A binder for this site on EFM6, a protein-lysine N-methyltransferase from Mucorales, faces a mixed chemical problem. Aromatic and aliphatic side chains offer surface to bury, but among them lie amides and charged groups, which give up their water at a cost unless they find new partners. Every structure and binding effect described here is computed rather than measured.

Target sequence: MTSTFLAEDFAKLVLRGHAQEDACSIHSTQSSDSEDPFKKLDLVENRPPSEAHVSFVEVEGLSEPIALAEDLSGGCGGRIWEAARVMTDYCLWRSRHEPEWMSGKHVLELGSGTGLVGLAIAKGCHPDSMLLTDQLQMLDLMQRNIGLNKAHNNTQACVLNWGEPIPENITRPDIILASDCVYLEVAFQPLIDTLMLLTDENTEIYMSYRKRRKADKRFFQMARKRFILTEVEDPKRSTYQKEGLRLYQLTKKSSK

Starting binder, 64 residues: SEREEFLRGFLAAVKKYLGDEIASQFKEEVEFLLERARGMSDEQFENFKEFLLRMARYLIRQRQ

Backbone model:
């Protein structure tokens, strides 16, 4: 693949993929940079390309760091609060104060990426199961990270594309986690459709996001047609709200 | 870089085939990725790339 693409070449790729995708339409989203530490990849002169390696992420409330098989070559940009940290901090804090919260529960994470959030919660909140989900491109990485953290006892990975039928091997979860999933306006309806398929009125849904003007208005208008949105009562809320971060609980409205 | 060229080419293709209004829906995310593309792992970037392509295909289907 050349380093230069013409717009017409990219348009042919999109149109060609559309025709091939008609037989098995698959949609997925992934929040990325806000969740992961950064590592330079050939950003310093004369450094060889980084090889895949294990990085360790410290999470407040865990005795051991989360191990990730990824090249952490970039900086994080200096933010103290990210949507991923908002989610892990809340869940770990709540589980310390309500130890039975996730006991007996089946948890599913949308847009898991490296699995950092889901792995931290699986380790520190002790749900009966944690299912990491993302596009096919992340499946191998999620599975490797489950192994690196010795989390096979309660954690699995699966492909789930937003806006497509839910795979039959996915049972309806008790709790859904969606960290930094609200950022691409075109994906809002696919995400909402997926939430509608995965939930009933008793399902707990937690969504953390970074405030964006366009995304805030349209997503919340669309989501409020199907869900009741309540800001989570979180001791750290006043702190991360200053950084443009929010945590919501969604409750599916009754069909009648 | 190759990642940046993909992102710029993608936005240009969306603008050409789907129009300015739809391109504006992708613009903010493409700009975010452009600032961070060099720092991503290969898996992260390929995941974003496929996600952008899937969403473009989704919009084309909605017009049909």
């Amino acid at each position: 693949m050349t380093s230069t693409f013409l717009a017409e070449d990219f348009a042919k790729l999109v149109l060609r993929g559309h025709a091939q995708e008609d037989a098995c339409s698959i949609h997925s989203t992934q929040s990325s940079d806000s969740e992961d530490p950064f590592k330079k990849l050939d950003l310093v002169e004369n450094r060889p390309p980084s090889e895949a390696h294990v990085s360790f992420v410290e999470v407040e409330g865990l005795s051991e760091p989360i191990a990730l098989a990824e090249d952490l070559s970039g900086g994080c940009g200096g933010r103290i609060w990210e949507a991923a940290r908002v989610m892990t901090d809340y869940c770990l804090w709540r589980s310390r104060h309500e130890p039975e919260w996730m006991s007996g529960k089946h948890v599913l994470e949308l847009g898991s990426g490296t699995g950092l959030v889901g792995l931290a919660i699986a380790k520190g909140c002790h749900p009966d199961s944690m299912l990491l989900t993302d596009q096919l491109q992340m499946l191998d990485l999620m599975q490797r990270n489950i192994g690196l953290n010795k989390a096979h006892n309660n954690t699995q990975a699966c492909v789930l594309n937003w806006g497509e039928p839910i795979p039959e091997n996915i049972t309806r979860p008790d709790i859904i986690l969606a960290s930094d999933c609200v950022y691409l306006e075109v994906a809002f309806q696919p995400l909402i459709d997926t939430l509608m398929l995965l939930t009933d009125e008793n399902t707990e849904i937690y969504m953390s996001y970074r405030k964006r003007r366009k995304a805030d208005k349209r997503f919340f208008q669309m989501a409020r047609k199907r869900f009741i949105l309540t800001e989570v009562e979180d001791p750290k809320r006043s702190t991360y709200q200053k950084e443009g971060l929010r945590l919501y609980q969604l409750t599916k409205k009754s069909s009648k | 870089s190759e990642r940046e060229e993909f992102l710029r080419g993608f936005l240009a293709a969306v603008k050409k085939y789907l129009g300015d209004e739809i391109a504006s829906q992708f613009k903010e995310e493409v700009e975010f990725l452009l600032e961070r593309a060099r720092g991503m792992s290969d898996e992260q970037f390929e995941n974003f790339k496929e996600f952008l392509l899937r969403m473009a295909r989704y919009l084309i289907r909605q017009r049909q």

At the start, binder helix 3 supplies most of the interface: N47 and R54 hydrogen-bond to target Q135, while F51 and M55 lie against target L184 and its neighbours. Helix 2 meets the target from Y183 to V186, and helix 1 touches target F10. All substitutions are in the binder, and each trial is made on, and compared with, the running best.

## Trial 1: E50Q

After E50Q, the binder is predicted to bind tighter. This helix 3 position rests against target Q137 as either acid or amide, so the benefit may come from shedding a charge. The binder also shifts, bringing its A56 onto target F10 and taking its R61 off target H18. E50Q is carried forward.

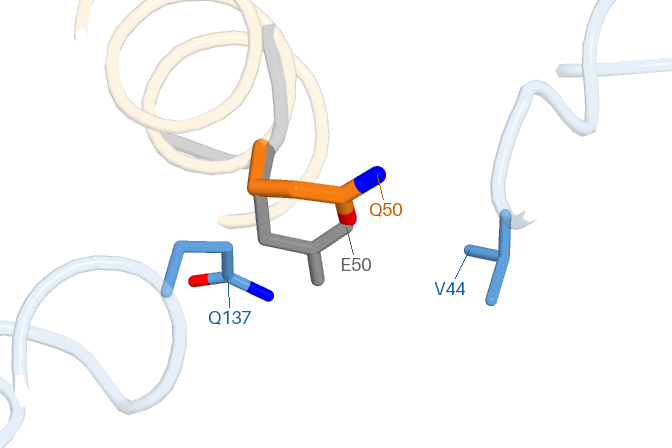
E50Q near target V44 and Q137, with the old binder laid onto the new pose, the old side chain gray, the new one orange and target residues blue. Each close-up shows one of several predicted models, with close polar atoms joined by dashes; some don't hold up in repeat predictions, and the text doesn't count them.

## Trial 2: Q25D/K49R

For Q25D/K49R, the predicted outcome is a large loss of affinity. On helix 2, Q25 lies against target E185, and aspartate puts a like charge beside that acid. On helix 3, K49 has no steady partner, whereas arginine hydrogen-bonds to the backbone of target L41 and touches target E45. Binder V14 and A56 leave target F10 as helix 1 meets target P37 and F38. Repulsion is a plausible cause, but neither substitution is tested alone.

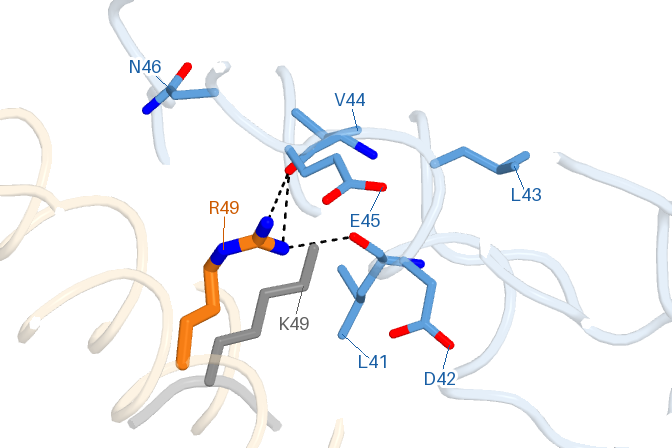
K49R beside target residues L41 through N46.

## Trial 3: E5K/E29F

The E5K/E29F change is expected to hurt binding severely. E5, on helix 1, has no lasting target contact, while E29, on helix 2, lies against target Y183 and L184. The variant cannot be placed reliably on the target, so there are no new contacts to read. Its location makes position 29 the likelier culprit.

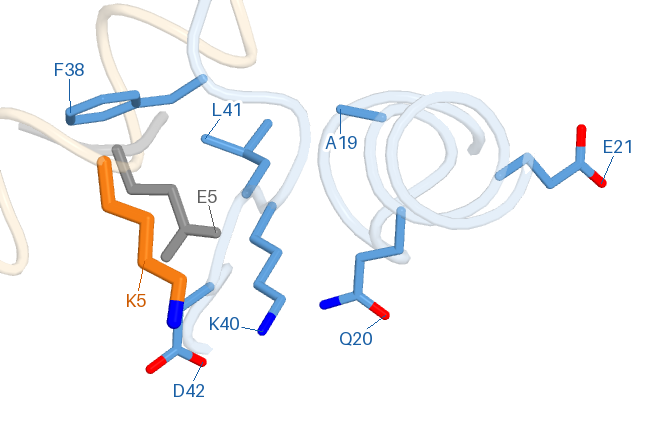
E5K, with target residues including E21, F38, K40 and D42.

## Trial 4: R57K/L59A

Were the binder to take on R57K/L59A, the predicted result would be improved binding. Both positions are on helix 3. In the running best, R57 has no steady partner, and lysine only grazes target L13, V14 and H18. Alanine gives up most of the contact between L59 and target V186. The pose shifts, but these contacts do not explain the gain. Both substitutions join E50Q in the running best.

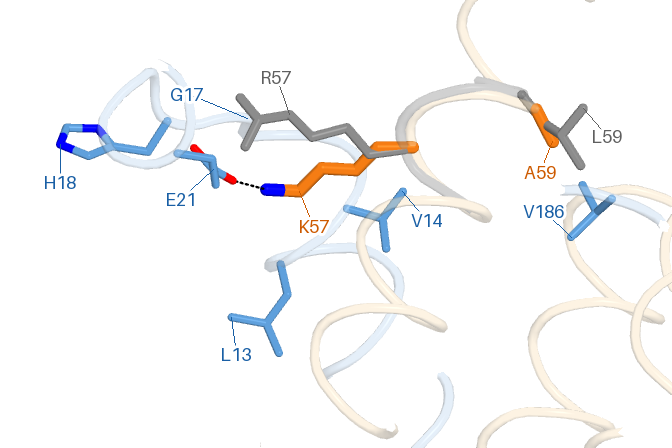
R57K/L59A with target L13, V14, H18, E21 and V186, the old binder laid onto the new pose.

## Trial 5: G39F/F48W

Swapped into the running best, G39F/F48W greatly impairs modelled binding. G39, on helix 2, skims target G74 and G75, while phenylalanine rests on target L72. On helix 3, F48 lies against target Y183, but tryptophan only brushes target G75. Binder E29 also loses target Y183, and binder E21 approaches the like charge of target E185. The added bulk may push the binder out of register.

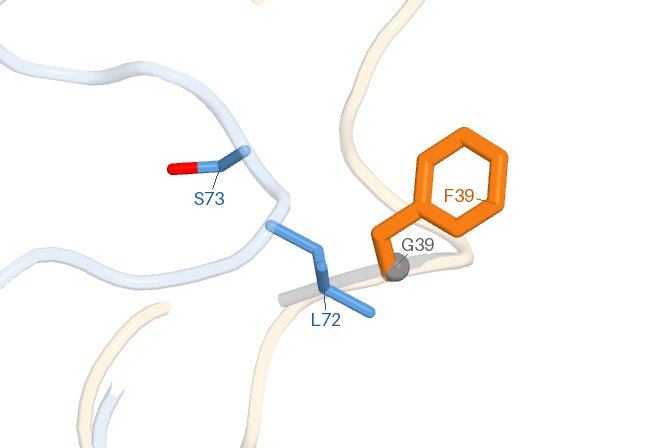
G39F near target L72 and S73, the old binder laid onto the new pose.

## Trial 6: E29W/R54S

The computed effect of E29W/R54S is sharply reduced target engagement. The pair removes the glutamate lying against target Y183 and L184, along with an arginine that hydrogen-bonds to target Q135 and N161 and forms a salt bridge with target E164. No dependable pose emerges. Serine is probably too short to span that network, and an aromatic at position 29 again accompanies a large loss, so either could be responsible.

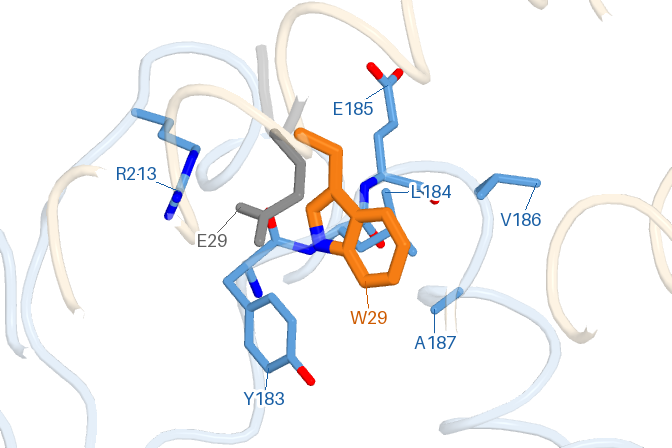
E29W with target Y183 through A187 and R213, the variant laid onto the earlier design's pose.

## Trial 7: N47W

After N47W, the binder is predicted to bind far more loosely. On helix 3, N47 hydrogen-bonds to target Q135 through both side chain and backbone. Tryptophan keeps the backbone bond and the contact with target Q137 and M138, but its side chain bonds to target D134 instead. Binder F51 loses target Y183, and binder M55 loses target L184. The large ring seems to disturb this hydrophobic packing, and a new salt bridge from binder E28 to target R213 does not compensate.

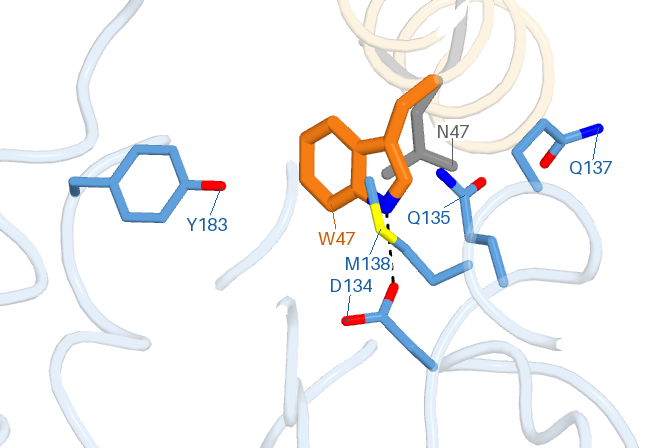
N47W among target D134, Q135, Q137, M138 and Y183.

## Trial 8: E46D

For E46D, the prediction is essentially unchanged affinity. Either acid at this helix 3 position only grazes target Q137, so side-chain length probably matters little. The pose shifts and binder Q44 gains a hydrogen bond to target E70, without evident benefit. E46D is not kept.

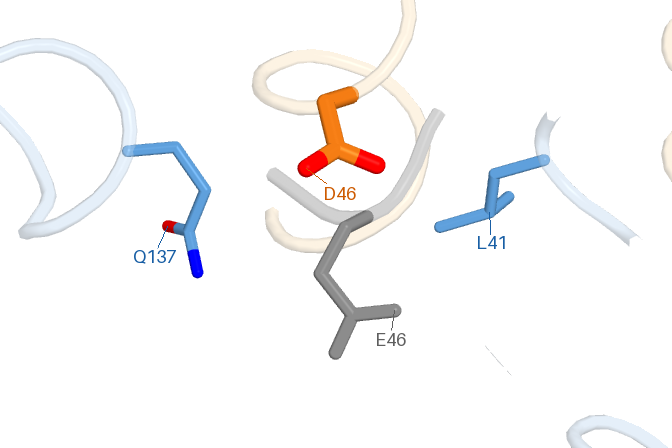
E46D with target L41 and Q137.

## Trial 9: E5D

The E5D change is about neutral for predicted binding. Glutamate here on helix 1 has no steady partner, and aspartate makes only glancing contact with target L6, as befits a peripheral position. Binder Q44 again meets target E70, and the running best stands.

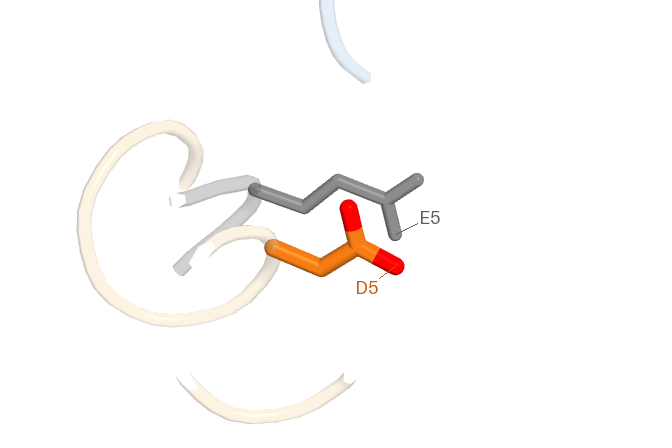
E5D, with no target residue close enough to be drawn.

## Trial 10: F32Y

Were the binder to take on F32Y, binding would be expected to stay about the same. On helix 2, F32 brushes target R213, and tyrosine holds no steady contact in the shifted pose. That faint contact apparently contributes little. F32Y is set aside.

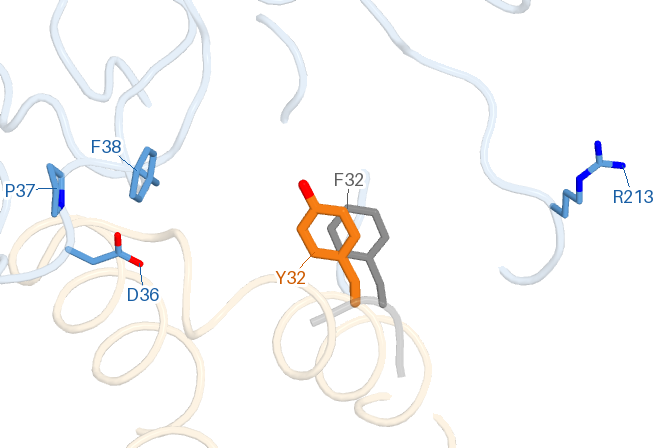
F32Y with target D36, P37, F38 and R213.

## Trial 11: F48K

Swapped into the running best, F48K boosts predicted binding. Phenylalanine rests against target Y183, whereas lysine scarcely reaches it and the pose shifts. Reduced contact alone cannot explain this, since tryptophan also leaves target Y183 in trial 5, albeit alongside G39F. Perhaps a flexible side chain lets the binder settle more comfortably. F48K is carried forward.

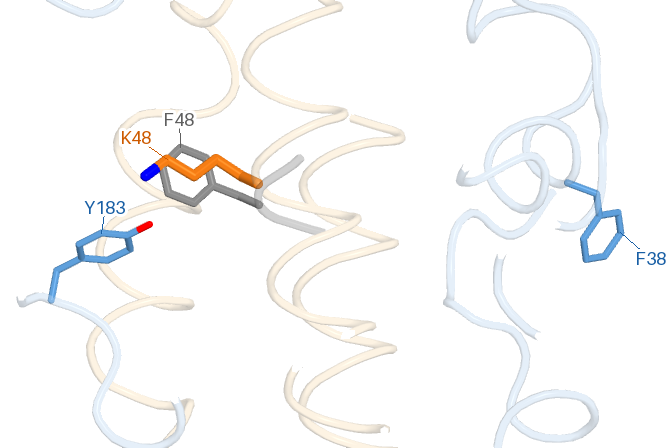
F48K with target F38 and Y183.

## Trial 12: L18I

With L18I, computed target engagement is comparable to the running best. Both isomers lie against target F10 from helix 1, suggesting that either aliphatic shape serves. The salt bridge from binder E43 to target R144 disappears at no clear cost. Leucine stays.

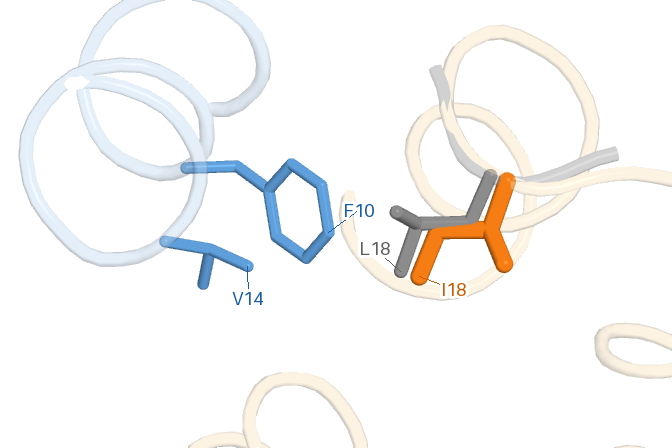
L18I beside target F10 and V14.

## Trial 13: L53Y

After L53Y, the binder is expected to bind more loosely. Neither side chain at this helix 3 position makes lasting contact with the target, so the contacts offer no explanation. An effect on the binder's own packing is possible.

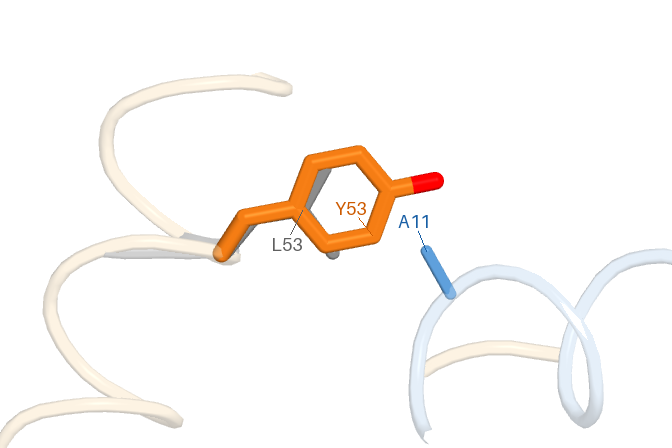
L53Y with target A11, the old binder laid onto the new pose.

## Trial 14: Y58I

For Y58I, the predicted outcome is a steep loss of affinity. Y58, late in helix 3, lies against target P190, and the isoleucine variant has no reliable placement. Aromatic faces pair well with proline rings, and a shorter, branched side chain probably cannot supply the same surface.

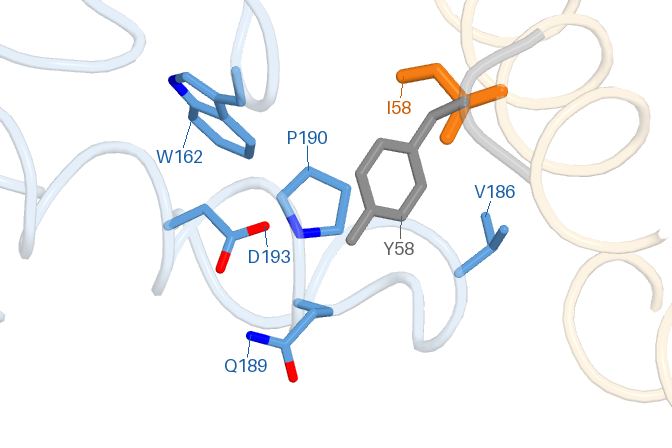
Y58I with target W162, V186, Q189, P190 and D193.

## Trial 15: A56I

The A56I change hurts modelled binding. A56, on helix 3, sits against target F10, while isoleucine meets target F38 in a different pose. The likely reading is that the original arrangement has room for a methyl group but not for a bulky branch.

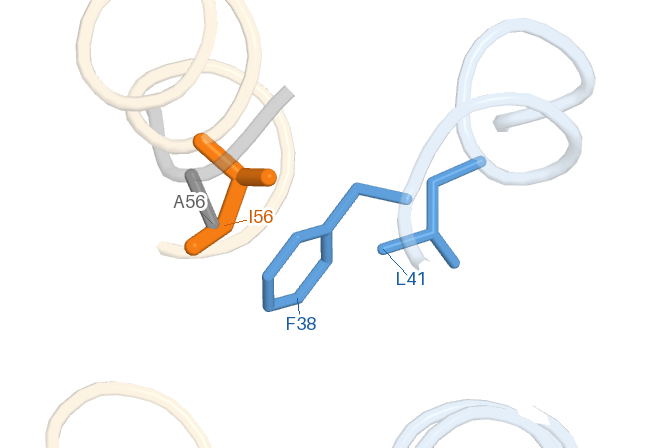
A56I with target F38 and L41, the old binder laid onto the new pose.

## Trial 16: Q50A

Were the binder to take on Q50A, predicted binding would hardly change. Alanine still touches target Q137, though the pose shifts. The amide thus seems dispensable, which supports the inference that E50Q helps by removing a negative charge. Glutamine stays.

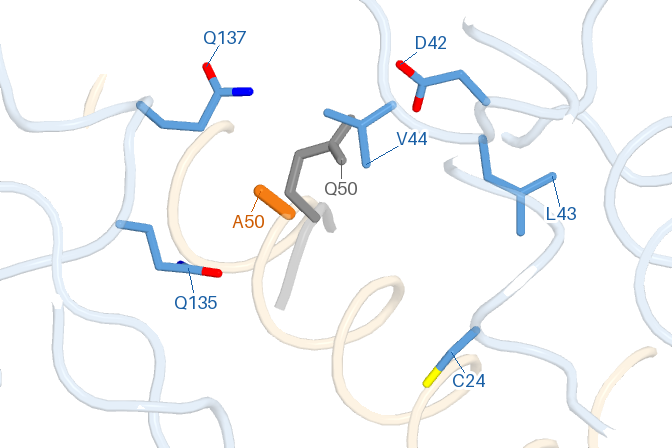
Q50A with target residues including V44, Q135 and Q137.

## What the target wants

The overall best carries F48K/E50Q/R57K/L59A and is predicted to bind far better than the start, with a confidently modelled interface.

Final sequence: SEREEFLRGFLAAVKKYLGDEIASQFKEEVEFLLERARGMSDEQFENKKQFLLRMAKYAIRQRQ

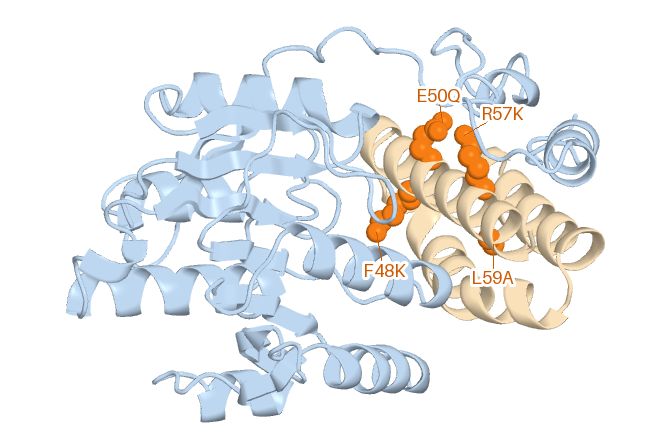
The final complex, with the target pale blue, the binder pale orange and the side chains that differ from the start as orange spheres.

The predictions favor a hydrophobic centre on binder helix 3. F51 lies against target W162, Y183 and L184, M55 covers target L184, V186 and A187, and an aromatic Y58 meets target P190. Binder A13, V14, Y17, L18, I60 and a small A56 form another patch around target F10. Among these positions, only 18, 56 and 58 are tested by substitution, so the roles of the rest are inferred from contacts.

Beside that centre, the predictions favor polar groups of suitable reach: a compact N47 for target Q135, and a long, cationic R54 for target Q135, N161 and E164. They prefer an uncharged residue at binder position 50 and lysine over phenylalanine at 48. On helix 2, neutral Q25 beside target E185 and E29 against target Y183 and L184 appear worth keeping, although they, like R54, are changed only in paired substitutions.

The predictions disfavor bulk at binder positions 47 and 56, tyrosine at 53 and isoleucine at 58. More tentatively, they warn against aromatics at 29, added bulk at 39 and 48 together, and any acid brought close to target E185.